Editing a minibinder against a DUF86 domain-containing protein

The target is a DUF86 domain-containing protein from Chloroflexota, and the sequence used may be a single domain of it. Its binding site is mostly helical, with nonpolar side chains lying among acidic and basic ones.

Target sequence: MGEGVKALDAGYLELIKRLVDRLERLSADSTYAHHASGLRGSLLRNIGHIEAGIEVNTTELDQLVEYGFEILRQAAREIGAKR

The starting binder, a 71-residue minibinder: QEEENEEEEYLRRRIRKAIEEFLWLIPLLQKIEGAEEEDADDDDDVDEIKEIIELWKEYIIVQIRRVARNA

Modelled complex:
Amino acid sequence: MGEGVKALDAGYLELIKRLVDRLERLSADSTYAHHASGLRGSLLRNIGHIEAGIEVNTTELDQLVEYGFEILRQAAREIGAKR
Amino acid sequence: QEEENEEEEYLRRRIRKAIEEFLWLIPLLQKIEGAEEEDADDDDDVDEIKEIIELWKEYIIVQIRRVARNA
């Protein structure tokens, strides 16, 4: 029984996958492309571990996810700042 | 008791932060949807912001569910 894996909601895993997809679509044209690329790699490693039943550091994962959403927020600000 | 309080406070702090940052995005979407005078790629910009907003909503819901499970 994967108690550490059970601490992550299945919906959270799906959310993280969607975040990765969004960051990938962002990465080529955004000011934050370099940050998104590195973060996407870290998130993908965590996704792979979770799907393999390997315990992950939830606090570090939470921080990575939070950073990913911060990048998306800043990218949205760039869109809104366009004239 | 205090240990549960600390974990709950951590998660609630993350939820509060996420909500505050999310509220910033709503006026941005309204601005983009209301200002359709710019043509080229406006459709892509609106779609991108909508997807970001939907993802933020899911993020907040997930964090709320985590607090409920730990409560």
């Amino acid at each position: 029984m994967g108690e550490g894996v059970k601490a992550l909601d299945a919906g959270y895993l799906e959310l993280i996958k969607r975040l990765v997809d969004r960051l990938e679509r962002l990465s080529a044209d955004s000011t934050y492309a370099h940050h998104a690329s590195g973060l996407r790699g870290s998130l993908l490693r965590n996704i792979g571990h979770i799907e393999a039943g390997i315990e992950v550091n939830t606090t570090e994962l939470d921080q990575l996810v939070e950073y990913g959403f911060e990048i998306l927020r800043q990218a949205a600000r760039e869109i809104g700042a366009k004239r | 008791q205090e240990e549960e309080n600390e974990e709950e406070e951590y998660l609630r702090r993350r939820i509060r932060k996420a909500i505050e940052e999310f509220l910033w995005l709503i006026p941005l979407l309204q601005k983009i949807e209301g200002a359709e005078e710019e043509d080229a790629d406006d459709d892509d910009d609106v779609d991108e912001i909508k997807e970001i907003i939907e993802l933020w909503k899911e993020y907040i819901i997930v964090q709320i569910r985590r607090v409920a499970r730990n409560a």

The site includes nonpolar target residues L15, L19, F69, L72, A76 and I79, acidic D62, E66 and E70, and basic R18, R22, R73 and R83. The binder meets it with two helices. All structures and outcomes here come from computation, and none has been measured.

Each candidate is compared with its parent, the best design so far. Edits are always in the binder, and residues belong to the binder unless marked as the target's.

Candidate 1 is A35E+W56T. A35, in the first helix, has no steady target contact, while W56, in the second, rests against target F69 and R73. With these edits, would the complex be more or less stable?

Prediction: More stable, and this becomes the parent. E35 forms a salt bridge with target R83, and T56 only grazes target F69. Among other shifts, E21 pairs with target R73. The added charge pairs may help, as may removing a bulky ring, but neither edit is tested alone.

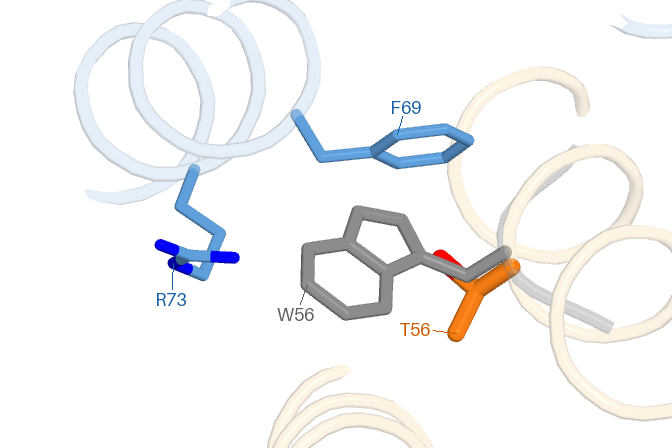
W56T beside target F69 and R73, with the old side chain gray, the new one orange and target residues blue. Dashes in these pictures mark polar contacts in a single prediction; the description keeps to bonds found in a majority of the models.

Candidate 2 is E51I. In the second helix, E51 lies against target R22 and forms a salt bridge with it. Does this edit make a better or a worse binder?

Prediction: Neither; it stays comparable, and the parent is kept. I51 still touches target R22, and R14 gains a salt bridge with target D62. The charge at position 51 appears dispensable.

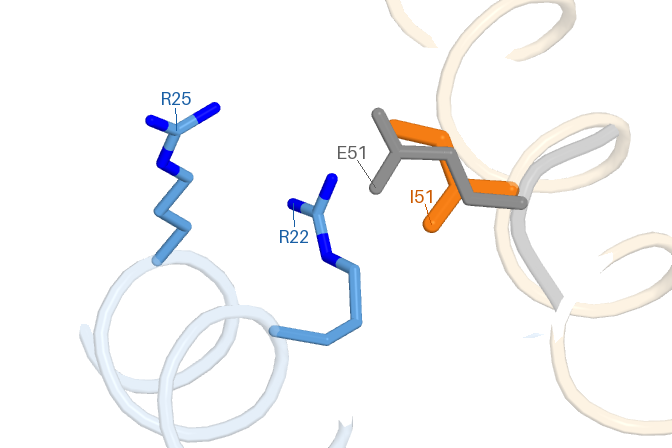
E51I beside target R22 and R25.

Candidate 3 is L28F+I52V. L28, in the first helix, touches target A76, and I52, in the second, touches target L72. Could the pair give the binder a tighter hold?

Prediction: No, a looser hold. F28 meets target G80 instead, while V52 keeps target L72. W24 loses target A76, and contacts around target R83 rearrange. The ring may fit poorly, or the smaller valine may fill its space less well.

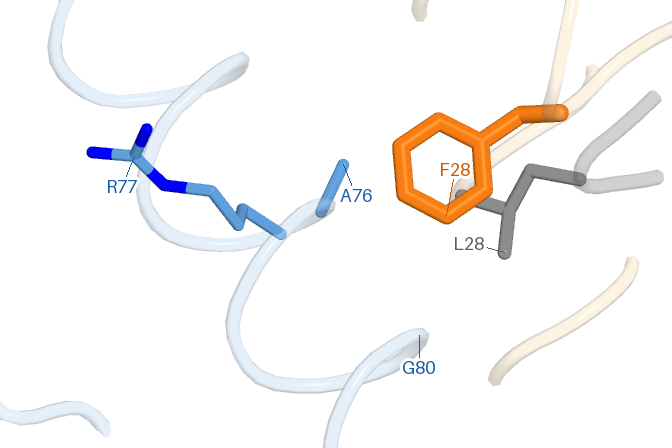
L28F near target A76, R77 and G80.

Candidate 4 is D42E. The loop residue D42 touches target R83 and pairs with its charge. Would lengthening this acid be a step backward?

Prediction: No, more like standing still. E42 has no lasting target contact, and K31 also slips off target R83, which suggests that this loop salt bridge contributes little.

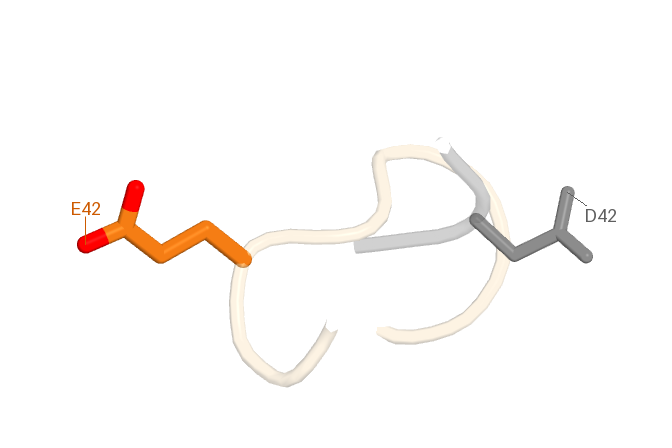
D42E, with the old binder laid onto the new pose and no target residue near enough to draw.

Candidate 5 is E21R. E21, in the first helix, lies against target R73 in a salt bridge. With its charge reversed, would the complex be more or less stable?

Prediction: More stable, and E21R is carried forward. R21 bridges to target E66 and E70 and lies against target F69 and R73. Reaching both acids with a long, positive side chain probably outweighs the nearby like charge of target R73.

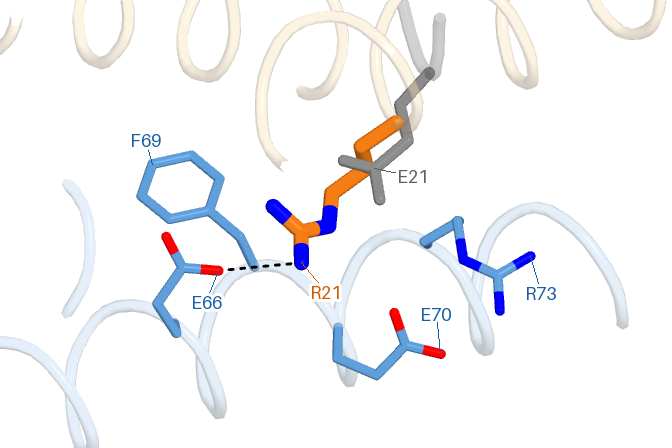
E21R among target E66, F69, E70 and R73.

Candidate 6 is L55E. L55, in the second helix, nestles among target L15, R18, L19, R22 and F69. Is the result a better or a worse binder?

Prediction: A far worse binder. The complex cannot be modelled with confidence, so the new contacts are unknown. Despite the neighboring arginines, burying a charge in this largely nonpolar patch is probably costly.

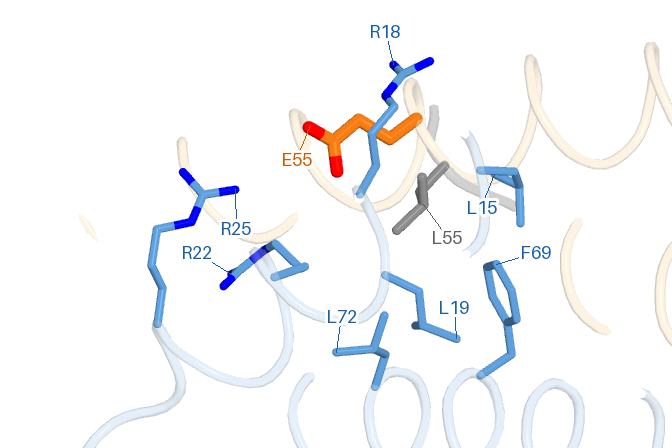
L55E laid onto the parent's pose, among target L15, R18, L19, R22 and F69.

Candidate 7 is L28K. The parent's L28 rests on target A76. Could lysine here tighten the hold?

Prediction: No, the hold loosens. K28 finds no steady partner, K31 loses its hydrogen bond to the backbone of target G80, and D43 loses its salt bridge with target R83. Together with candidate 3, this suggests that the spot suits a medium-sized nonpolar side chain.

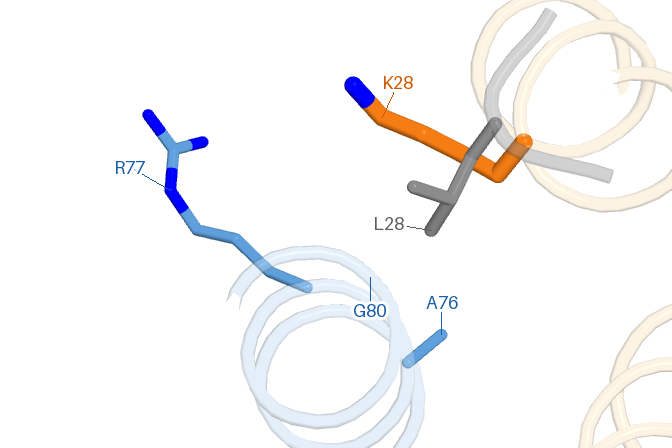
L28K near target A76, R77 and G80.

Candidate 8 is E35R+E48K. E35 pairs with target R83, while E48, in the second helix, pairs with target R22 and touches target I79. Would reversing both charges set the binder back?

Prediction: No, it stays about level. R35 touches target R83 and hydrogen-bonds to its backbone, and K48 keeps target I79. D45 switches its salt bridge from target R83 to target K82. These charge pairs seem replaceable.

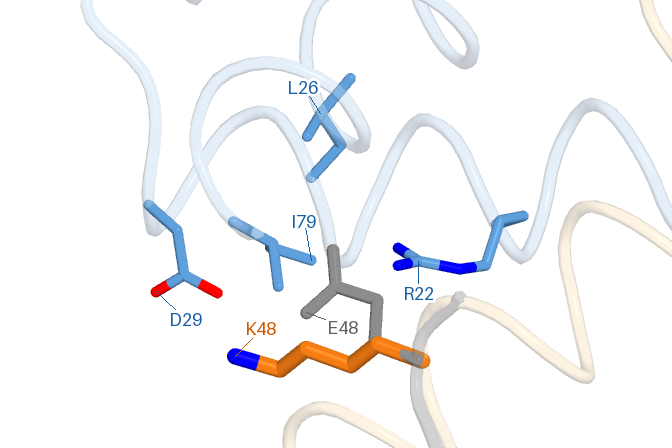
E48K near target R22, L26, D29 and I79.

Candidate 9 is Y10L+E51Y. Y10, in the first helix, hydrogen-bonds to target D62, and E51 bridges to target R22 and R25. Would these edits leave the complex more or less stable?

Prediction: About equally stable. L10 makes no steady contact, Y51 leans on target R22, and R69 gains a salt bridge with target D9. The lost polar contacts may be minor, or offset by the new ones.

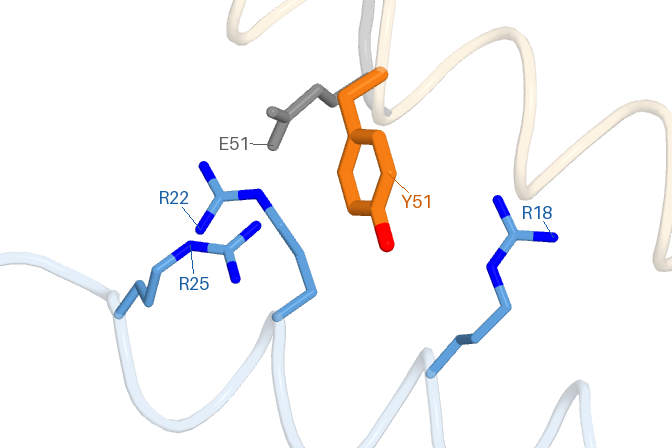
E51Y beside target R18, R22 and R25.

Candidate 10 is W24Q+E58D. W24, in the first helix, lies against target R73 and R77, and E58, in the second, pairs with target R18. Do these edits make the binder better or worse?

Prediction: Neither; it remains comparable. Q24 touches and hydrogen-bonds to target R73, D58 keeps the salt bridge, and L28 reaches target R77. These contacts may make up for the missing ring.

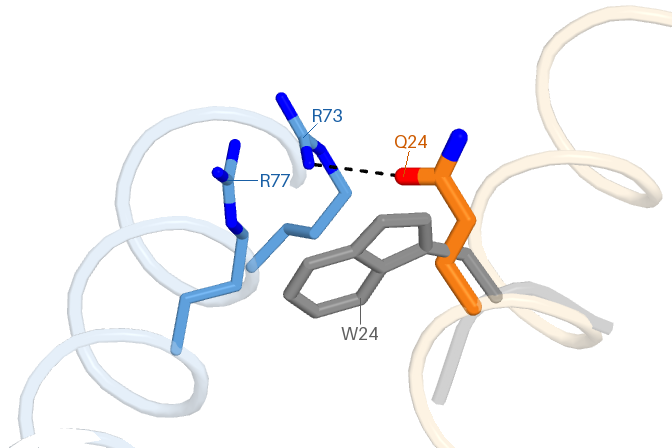
W24Q beside target R73 and R77.

Candidate 11 is R69K. R69, near the end of the second helix, just brushes target L8. Could lysine give a firmer hold?

Prediction: No, the hold stays similar. K69 has no steady partner. R65 gains a salt bridge with target D9, while E58 loses one with target R18. Exchanging positive side chains at the edge of the site probably matters little.

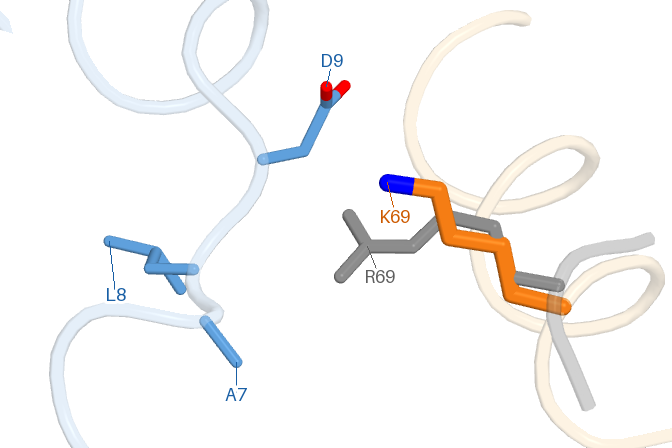
R69K near target A7, L8 and D9.

Candidate 12 is Y10R+R14N. Y10 hydrogen-bonds to target D62, and R14, a helical turn away, forms salt bridges with target D62 and E66. Would this pair be a step backward?

Prediction: No, a step forward, and it becomes the parent. R10 bridges to target D62 and both touches and hydrogen-bonds to target T59, while N14 rests on target E66. Elsewhere, E37 replaces D43 in pairing with target R83. Arginine may be better placed at position 10 than at 14, though the two edits cannot be judged separately.

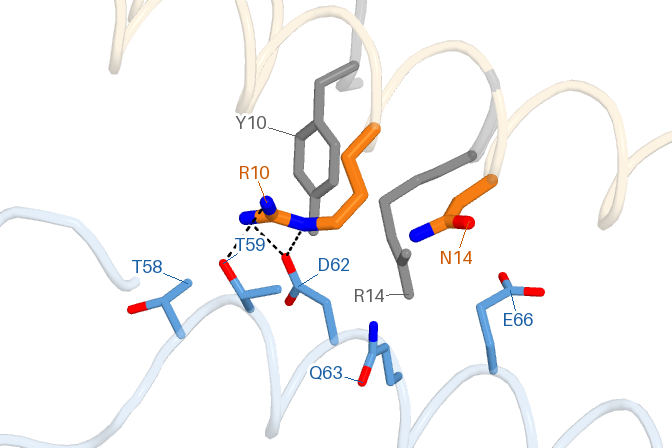
Y10R+R14N near target T59, D62 and E66.

Candidate 13 is R21Q+K31T. R21 pairs with target E66 and E70 and touches target F69 and R73. K31, later in the same helix, only skims target G80. Would the edited complex be more or less stable?

Prediction: Far less stable. Q21 retains only target R73, T31 has no steady contact, and L55 loses target L15. Losing the salt bridges at position 21 is a likely cause, but K31T may contribute.

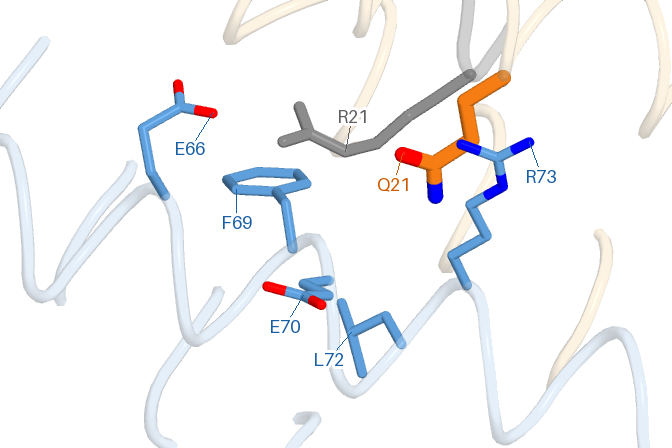
R21Q among target E66, F69, E70 and R73.

Candidate 14 is R21N, which replaces that same arginine, the partner of target E66 and E70, and leaves K31 in place. Is this a better or a worse binder?

Prediction: A worse binder. N21 touches and hydrogen-bonds to target R73 but reaches neither acid. Like the comparisons with glutamate and glutamine, this points to a preference for length and positive charge here.

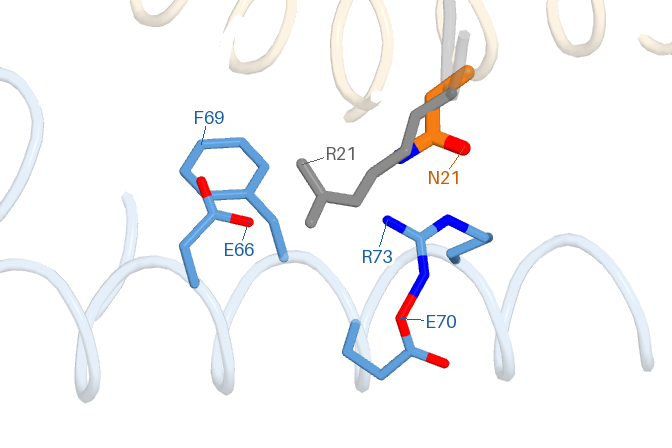
R21N among target E66, F69, E70 and R73.

Candidate 15 is L25N+K31Q. Both sit in the first helix, where L25 lightly touches target A76 and K31 grazes target G80. Could these edits strengthen the hold?

Prediction: No, a much looser hold. N25 still brushes target A76, and Q31 has no steady partner. The contacts do not explain so large a drop. Asparagine might unsettle the helix, or K31, also replaced in candidate 13, might matter more than it appears to.

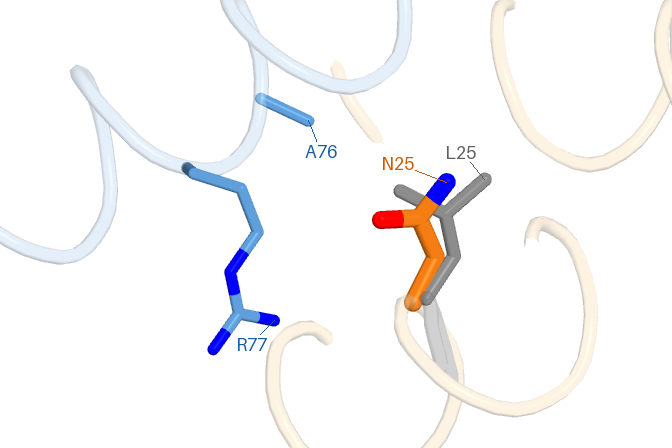
L25N near target A76 and R77.

Candidate 16 is W24Y+R69D. W24 rests against target R73 and R77, and in this parent R69 pairs with target D9. Would the binder lose ground?

Prediction: No, it roughly stands still. Y24 keeps both arginine contacts, suggesting that one aromatic ring can replace another. D69 makes no steady contact, and E37 loses its pairing with target R83, apparently at little cost.

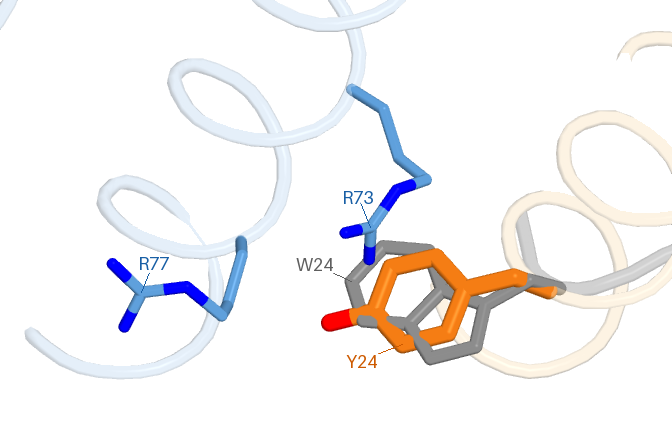
W24Y beside target R73 and R77.

Candidate 17 is R66K+R69H. In the second helix, R66 touches target Y12 and bridges to target D62, while R69 pairs with target D9. Would these edits make the complex more or less stable?

Prediction: Less stable, so the parent stays. K66 keeps both partners, H69 has none, and E37 loses target R83. Candidate 16 tolerates similar losses, so the contacts offer no clear explanation. Arginine may suit position 66 better than lysine, but that edit is not isolated.

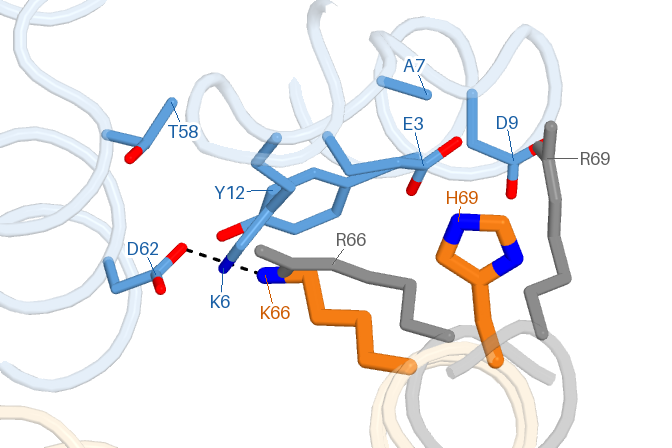
R66K+R69H near target D9, Y12 and D62.

The best design overall is candidate 12, which carries Y10R+R14N+E21R+A35E+W56T. It is predicted to bind far better than the starting design, and its interface is modelled with confidence.

Final sequence: QEEENEEEERLRRNIRKAIERFLWLIPLLQKIEGEEEEDADDDDDVDEIKEIIELTKEYIIVQIRRVARNA

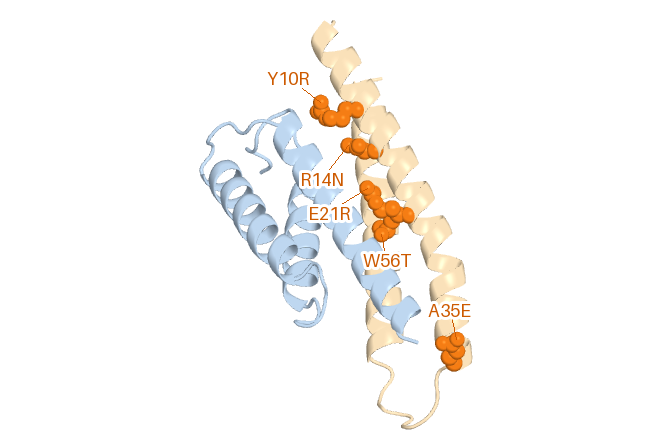
The final complex, with the target pale blue, the binder pale orange and side chains that differ from the start as orange spheres.

The predictions favor a nonpolar center with well-placed positive charges alongside it. Leucine at binder position 55 fills the patch around target L15, L19 and F69, and leucine at 28 covers target A76, with I52 and Y59 adding further packing. Arginine at 21, reaching target E66 and E70, has the clearest support of any edit. Arginines at 10 and 66, facing target D62, are also favored, though only on the evidence of paired edits, as is threonine at 56.

Positions 24, 42, 48, 51, 58 and 69 tolerate at least some changes, and salt bridges to target R22 and R83 appear replaceable. The predictions argue against an acid at 55, lysine at 28 and shorter neutral side chains at 21. They also suggest caution with a bulky ring at 28 combined with a smaller residue at 52, and with replacing L25 or K31, however slight their contacts look.